# Designing a minibinder for a Nakamurella DUF1697 protein

The target is a DUF1697 domain-containing protein from Nakamurella.

Target sequence: MTRWVVLLKGVNVGRANRIKMADFRSLLADLGAERVTTVLQSGNAVLDSSLSGAELCDGVRRGLAAAGVDVPVVVRTGDRFAAAMDEDPLGEVATDPARHLLGFLSATPAAAAVAALDEAVRRRQARGGKDSDDRYVMVGDHVHLWCASSVHESVFATVDWDRLLGVTVTMRNWGTAAKLRDLLAG

Starting binder: MKKLFKEYKKYVKTAKKLSGDKLEKYVKKEVAKFEEANEKGEYDKTLKRKFMNLIQMAAIELESEKEQ

All structures here are modelled, and every verdict on binding comes from a computed assessment of the interface, not from a measurement.

## Along the binder's third helix

What happens when the binder's Glu67 changes to Gln? The mutation is predicted to stabilize the complex. Glu67 lies against the target's Leu40 and forms a salt bridge with its Lys179. The neutral amide keeps only the Leu40 contact, so the gain is not obvious from the contacts, though shedding a charge beside a hydrophobic residue may help. This variant becomes the best design so far, the base and benchmark for new variants until another beats it.

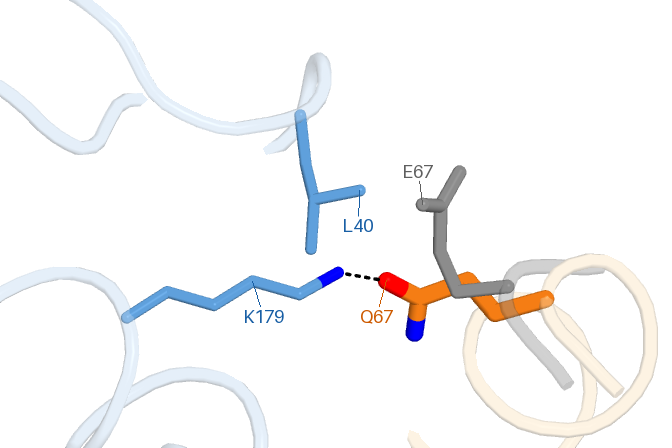
Glu67 to Gln beside the target's Leu40 and Lys179, with the old side chain gray, the new one orange and target residues blue. Only one of the repeated predictions is pictured each time, with dashes for its possible hydrogen bonds; some don't hold up in repeat predictions, and the text doesn't count them.

How does the binder fare with Lys17 to Gln, Gln56 to Glu and Glu61 to Tyr? It is far less likely to bind, by the model. Position 17, in helix 1, has no lasting contact either way. Glu56 still meets the target's Lys9 but leaves its Gly10. Tyr61 touches the target's His152 but lacks the glutamate's hydrogen bonds to that side chain and to the backbone of Val151 and His152. This variant alone cannot apportion the blame.

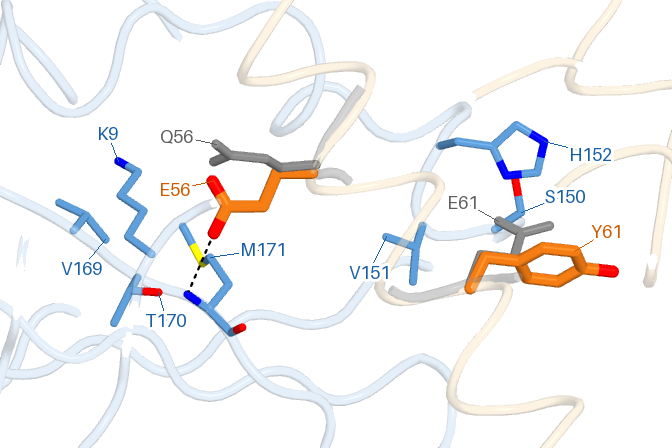
Gln56 to Glu and Glu61 to Tyr, with target residues including Lys9, Val151 and His152.

What does Glu63 to His do? It is expected to reduce affinity sharply. Glu63 rests on the target's Leu40 and hydrogen-bonds to its Ser42, whereas histidine only grazes Ser42. The shorter, stiffer side chain may be unable to follow this surface.

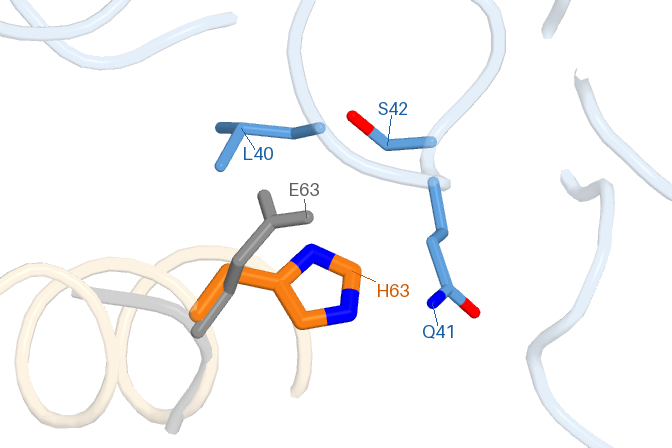
Glu63 to His near the target's Leu40, Gln41 and Ser42.

And Leu54 to Phe? Predicted binding stays about the same. Leucine touches the target's Ala157, and the larger ring also reaches its His152. There appears to be room for an aromatic group, but the added contact brings no clear benefit, and Leu54 stays.

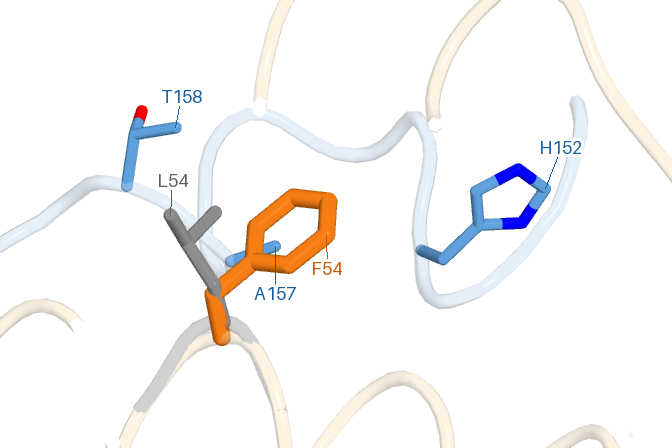
Leu54 to Phe with the target's His152, Ala157 and Thr158.

## Around the target's His152

What follows from combining Glu39 to Gln, Glu61 to Leu and Ser64 to Asp? The set is predicted to destabilize the complex severely. In helix 2, Gln39 gives up a salt bridge to the target's Arg15. Leu61 touches the target's His152 but its side chain cannot hydrogen-bond, while position 64 only skims the target's Ala98 and Asn173, before and after. The backbones of the binder's Ala15 and Leu18 also lose their hydrogen bonds to His152. No single mutation can be held responsible.

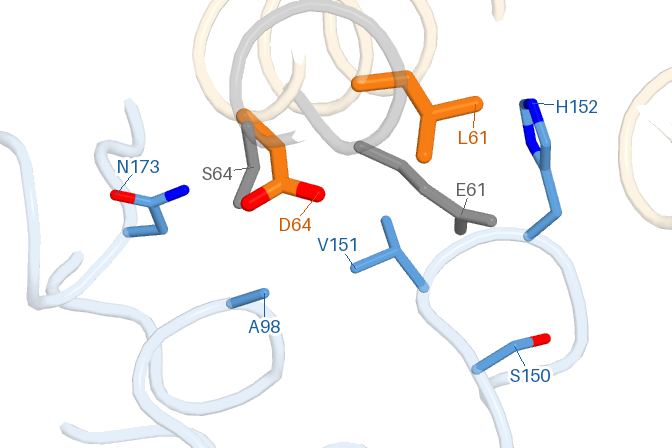
Glu61 to Leu and Ser64 to Asp, with target residues including Ala98, Val151, His152 and Asn173.

What does Glu61 to Tyr do by itself? It is predicted to impair binding greatly. The ring again replaces hydrogen bonds to the target's Val151 and His152 with simple contact against His152, and the binder's Ala15 and Leu18 let go of that histidine. Tyrosine is probably too bulky here, which could suffice to explain the earlier triple variant containing it.

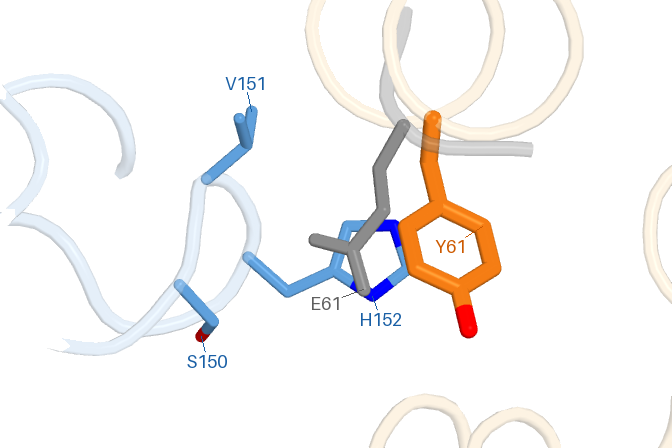
Glu61 to Tyr beside the target's Ser150, Val151 and His152.

How does Leu23 to Thr, in helix 2, affect the complex? The model makes this variant much less likely to bind. Leucine lies against the target's His152, but the shorter, more polar threonine has no steady partner. The backbone hydrogen bonds from the binder's Ala15 and Leu18 disappear too, suggesting that Leu23 helps seat the histidine against the end of helix 1 and the following loop.

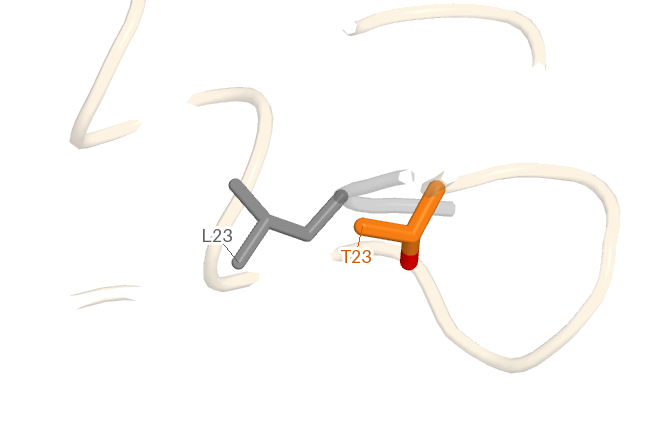
Leu23 to Thr, with the old binder laid onto the new pose and no target residue near enough to draw.

What comes of Asn53 to His, Leu54 to Phe and Glu61 to Gln together? They are expected to enhance affinity. Asn53 hydrogen-bonds to the target's backbone at Phe156, Ala157 and Val159. Histidine keeps the Phe156 bond and lays its ring against the target's Ala157 and Trp161. Phe54 again reaches the target's His152, and Gln61 touches that residue while keeping only the hydrogen bond to the target's Val151 backbone.

Since Phe54 made little difference alone, the gain may come from His53, Gln61 or the combination. All three join Gln67 in the best design so far.

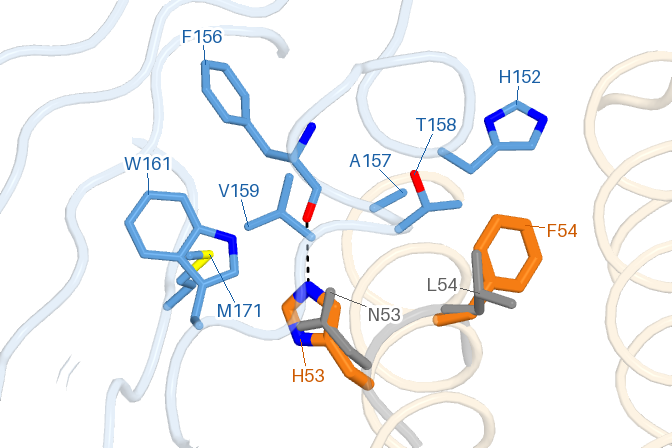
Asn53 to His and Leu54 to Phe, with target residues including His152, Phe156, Ala157 and Trp161.

## The charged edges of the interface

What is the effect of Tyr8 to Trp, Arg49 to Asn and Glu63 to Pro? A large loss of affinity is expected. Tyr8, in helix 1, only brushes the target's Thr158, and tryptophan finds no stable contact. Asn49 loses arginine's salt bridge to the target's Asp160, along with its closeness to the like-charged Arg163. Pro63 leaves the target's Leu40. Proline lacks the backbone NH that a helix needs, making it a plausible but unproven culprit.

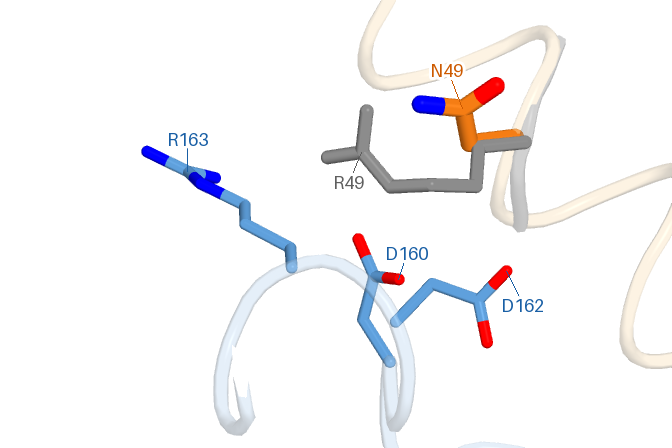
Arg49 to Asn near the target's Asp160, Asp162 and Arg163.

What if Arg49 to Asn comes with Thr46 to Arg and Ser64 to Val instead? The predicted stability of the complex hardly changes, and the variant is set aside. Thr46 grazes the target's Asp160, while Arg46 lies against the target's Arg163 despite their shared charge. Val64 touches the target's Ala98 and Asn173 without the hydrogen bonds serine now makes to them. Asn49 again loses the salt bridge, which therefore seems dispensable, at least in this company.

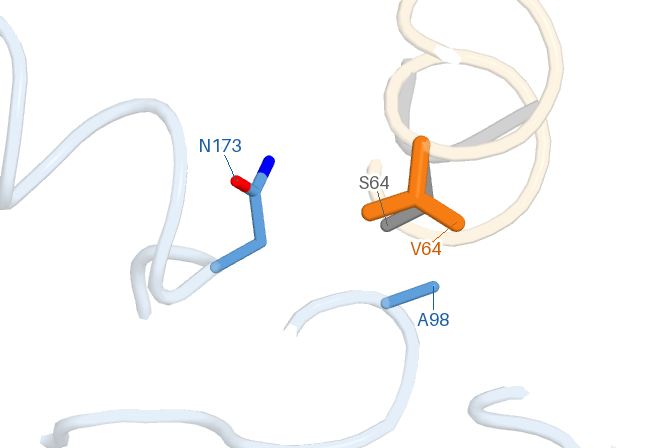
Ser64 to Val with the target's Ala98 and Asn173.

How does the neighboring mutation Lys50 to Asn fare? It is predicted to destabilize the complex strongly. Although Lys50 sits near the target's positive Arg124, it hydrogen-bonds to the target's Thr158 backbone. Asparagine only skims the target's Asp160, and the binder's Ala15, Lys16 and Leu18 lose hold of the target's His152. Lysine's reach may matter more than any repulsion it suffers.

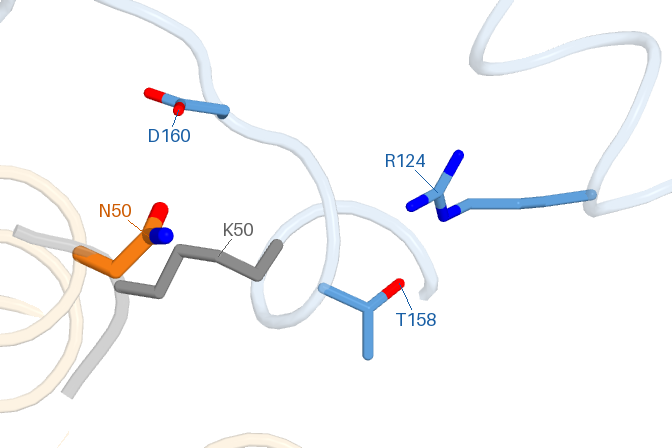
Lys50 to Asn with the target's Arg124, Thr158 and Asp160.

What about shortening Glu39 to Asp? By the model, binding is about as likely as before, so Glu39 remains. Aspartate keeps the charge but no longer forms the salt bridge to the target's Arg15. That pair probably contributes little, as is common for exposed charges competing with water.

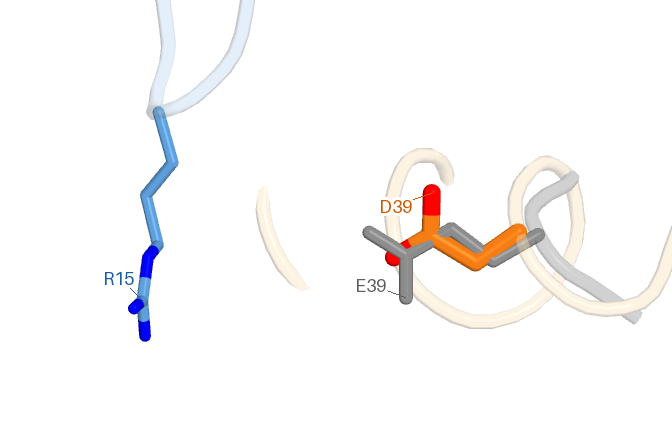
Glu39 to Asp beside the target's Arg15.

## The middle of helix 3 and its surroundings

What does Gln61 to Lys do? The model predicts that it impairs binding badly. Lysine still touches the target's His152 but loses the hydrogen bond to the target's Val151 backbone. Farther along, the binder's Ser64 loses its hydrogen bonds to the target's Ala98 and Asn173. A long, positive side chain may be hard to accommodate at this site.

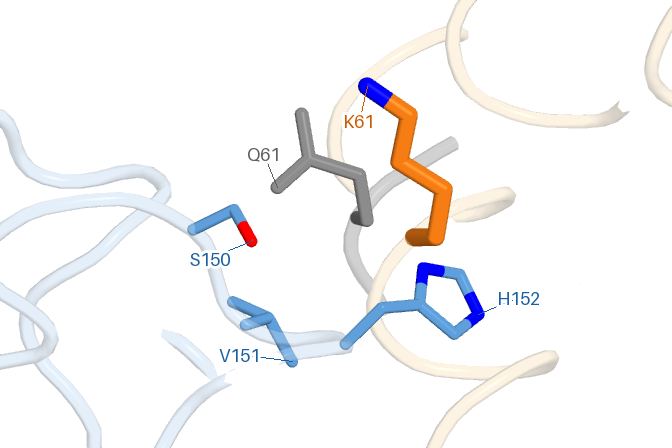
Gln61 to Lys with the target's Ser150, Val151 and His152.

And Met52 to Ile? Affinity is expected to be essentially unchanged, and methionine is retained. Met52 makes only glancing contact with the target's Val13, and isoleucine makes no steady contact, so there is apparently little to lose.

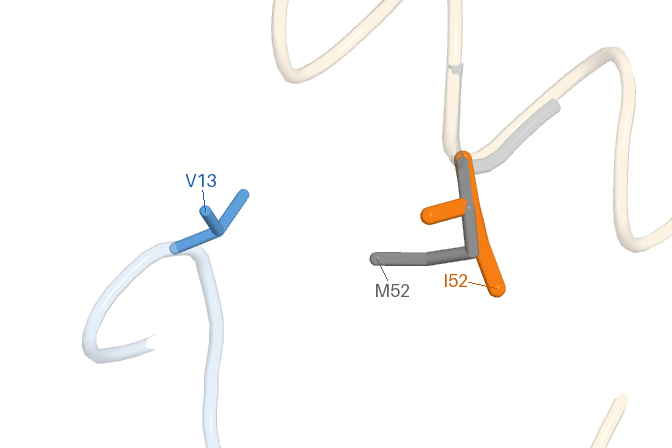
Met52 to Ile near the target's Val13.

How do Gln56 to His, Gln61 to Asn and Ser64 to Ile act together? They leave the design much less likely to bind, by the model. His56 keeps the target's Lys9, trades its Gly10 for Thr170 and Met171, and hydrogen-bonds to the Met171 backbone. Asn61 bonds to the target's His152 instead of its Val151 backbone. Ile64 touches the target's Ala98 and Asn173 without serine's hydrogen bonds. The binder's Lys16 and Phe54 both leave His152, but the cause cannot be pinned on one mutation.

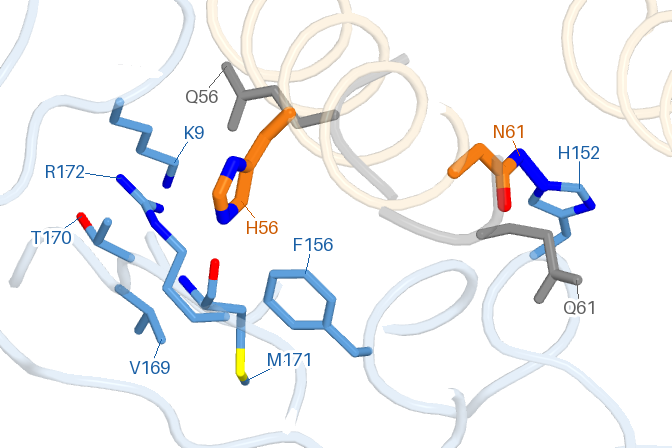
Gln56 to His and Gln61 to Asn, with target residues including Lys9, His152, Thr170 and Met171.

What happens with Gln61 to Ala? Predicted binding is about level, so glutamine stays. Alanine nestles against the target's Val151 and His152 without the hydrogen bond to the Val151 backbone. That bond is evidently optional, which suggests that tyrosine and lysine suffer more from their bulk or charge than from losing it.

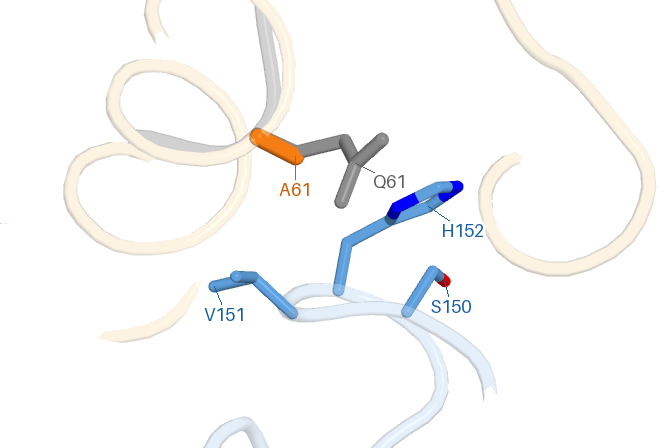
Gln61 to Ala beside the target's Ser150, Val151 and His152.

What results from Tyr8 to Asn, Leu18 to Phe and Phe54 to Val? The combination is expected to reduce affinity greatly. Asn8 swaps a faint contact with the target's Thr158 for a hydrogen bond to its Ala157 backbone. In the loop, position 18 loses its backbone hydrogen bond to the target's His152, and Val54 reaches neither that histidine nor Ala157. The binder shifts on the target, with its Ala15 and Leu23 also releasing His152, so individual effects are hard to separate.

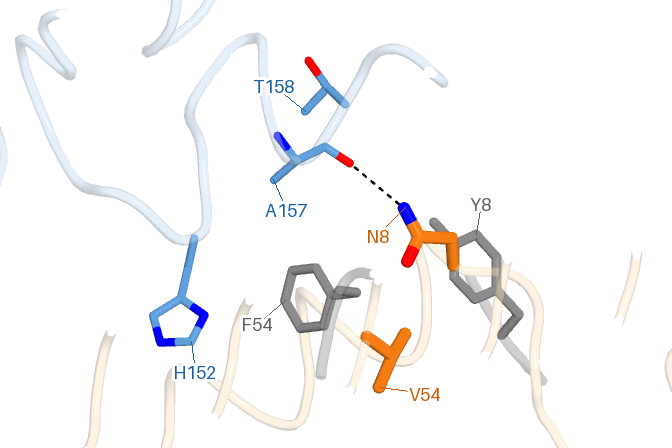
Phe54 to Val and Tyr8 to Asn with the target's His152, Ala157 and Thr158.

How do Lys16 to Arg, Thr46 to Asn and Gln61 to Ser compare? The complex is predicted to be about as stable as before, and none of them is kept. In helix 1, Lys16 touches the target's His152 and Glu153. Arginine leaves His152 but adds a salt bridge to the target's Asp131 and hydrogen bonds to its Glu153 and Ser154 backbone. Position 46 stays marginal, grazing the target's Arg163 instead of Asp160. Ser61 sits against the target's Val151 and His152, hydrogen-bonding to the latter instead of the former. The added polar contacts bring no net gain.

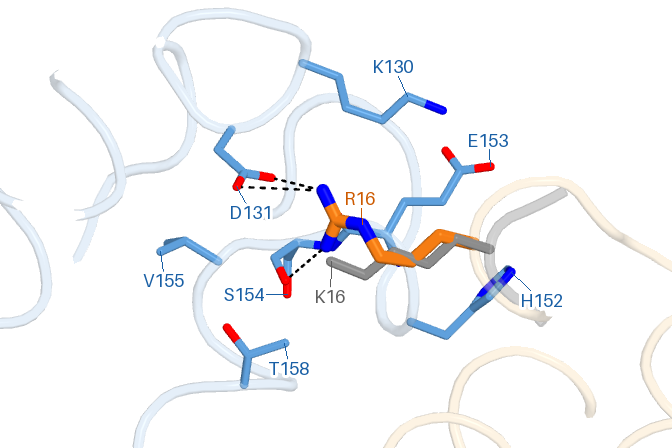
Lys16 to Arg, with target residues including Asp131, His152, Glu153 and Ser154.

## What the target wants from a binder

The best design overall carries Asn53 to His, Leu54 to Phe, Glu61 to Gln and Glu67 to Gln. Its interface is modelled with confidence, and it is more likely to bind than the starting design, by the model.

Final binder: MKKLFKEYKKYVKTAKKLSGDKLEKYVKKEVAKFEEANEKGEYDKTLKRKFMHFIQMAAIQLESEKQQ

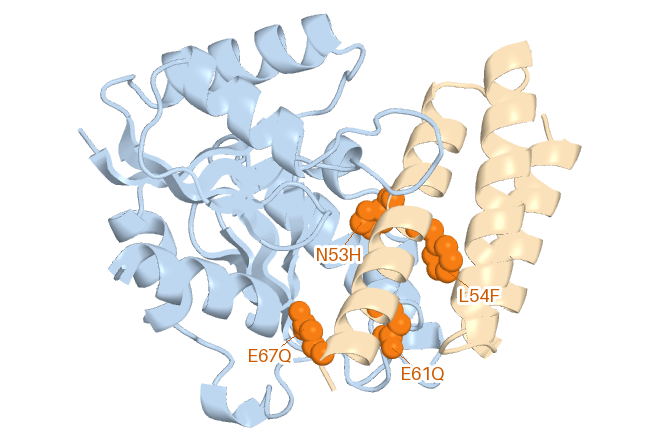
The whole final complex, with the target pale blue, the binder pale orange and side chains that differ from the start as orange spheres.

The predictions favor a binder that cradles the target's His152, using the backbones of Ala15 and Leu18, a hydrophobic Leu23, and Phe54, where leucine also serves. Many of the large predicted losses disturb this arrangement. In the binder's helix 3, Met57 and Ile60 cover a hydrophobic patch around the target's Val151 and Met171, though neither is mutated here. The binder's His53 meets the target's Phe156, Ala157 and Trp161, but its own contribution is not isolated.

The model prefers a long lysine at binder position 50, glutamate at 63 and neutral glutamine at 67. Position 61 accepts glutamine, alanine or, in combination, serine. The salt bridges from positions 39 and 49 appear expendable. The predictions argue against tyrosine or lysine at 61, histidine at 63, and shortening Leu23 to Thr or Lys50 to Asn, with proline in helix 3 also suspect.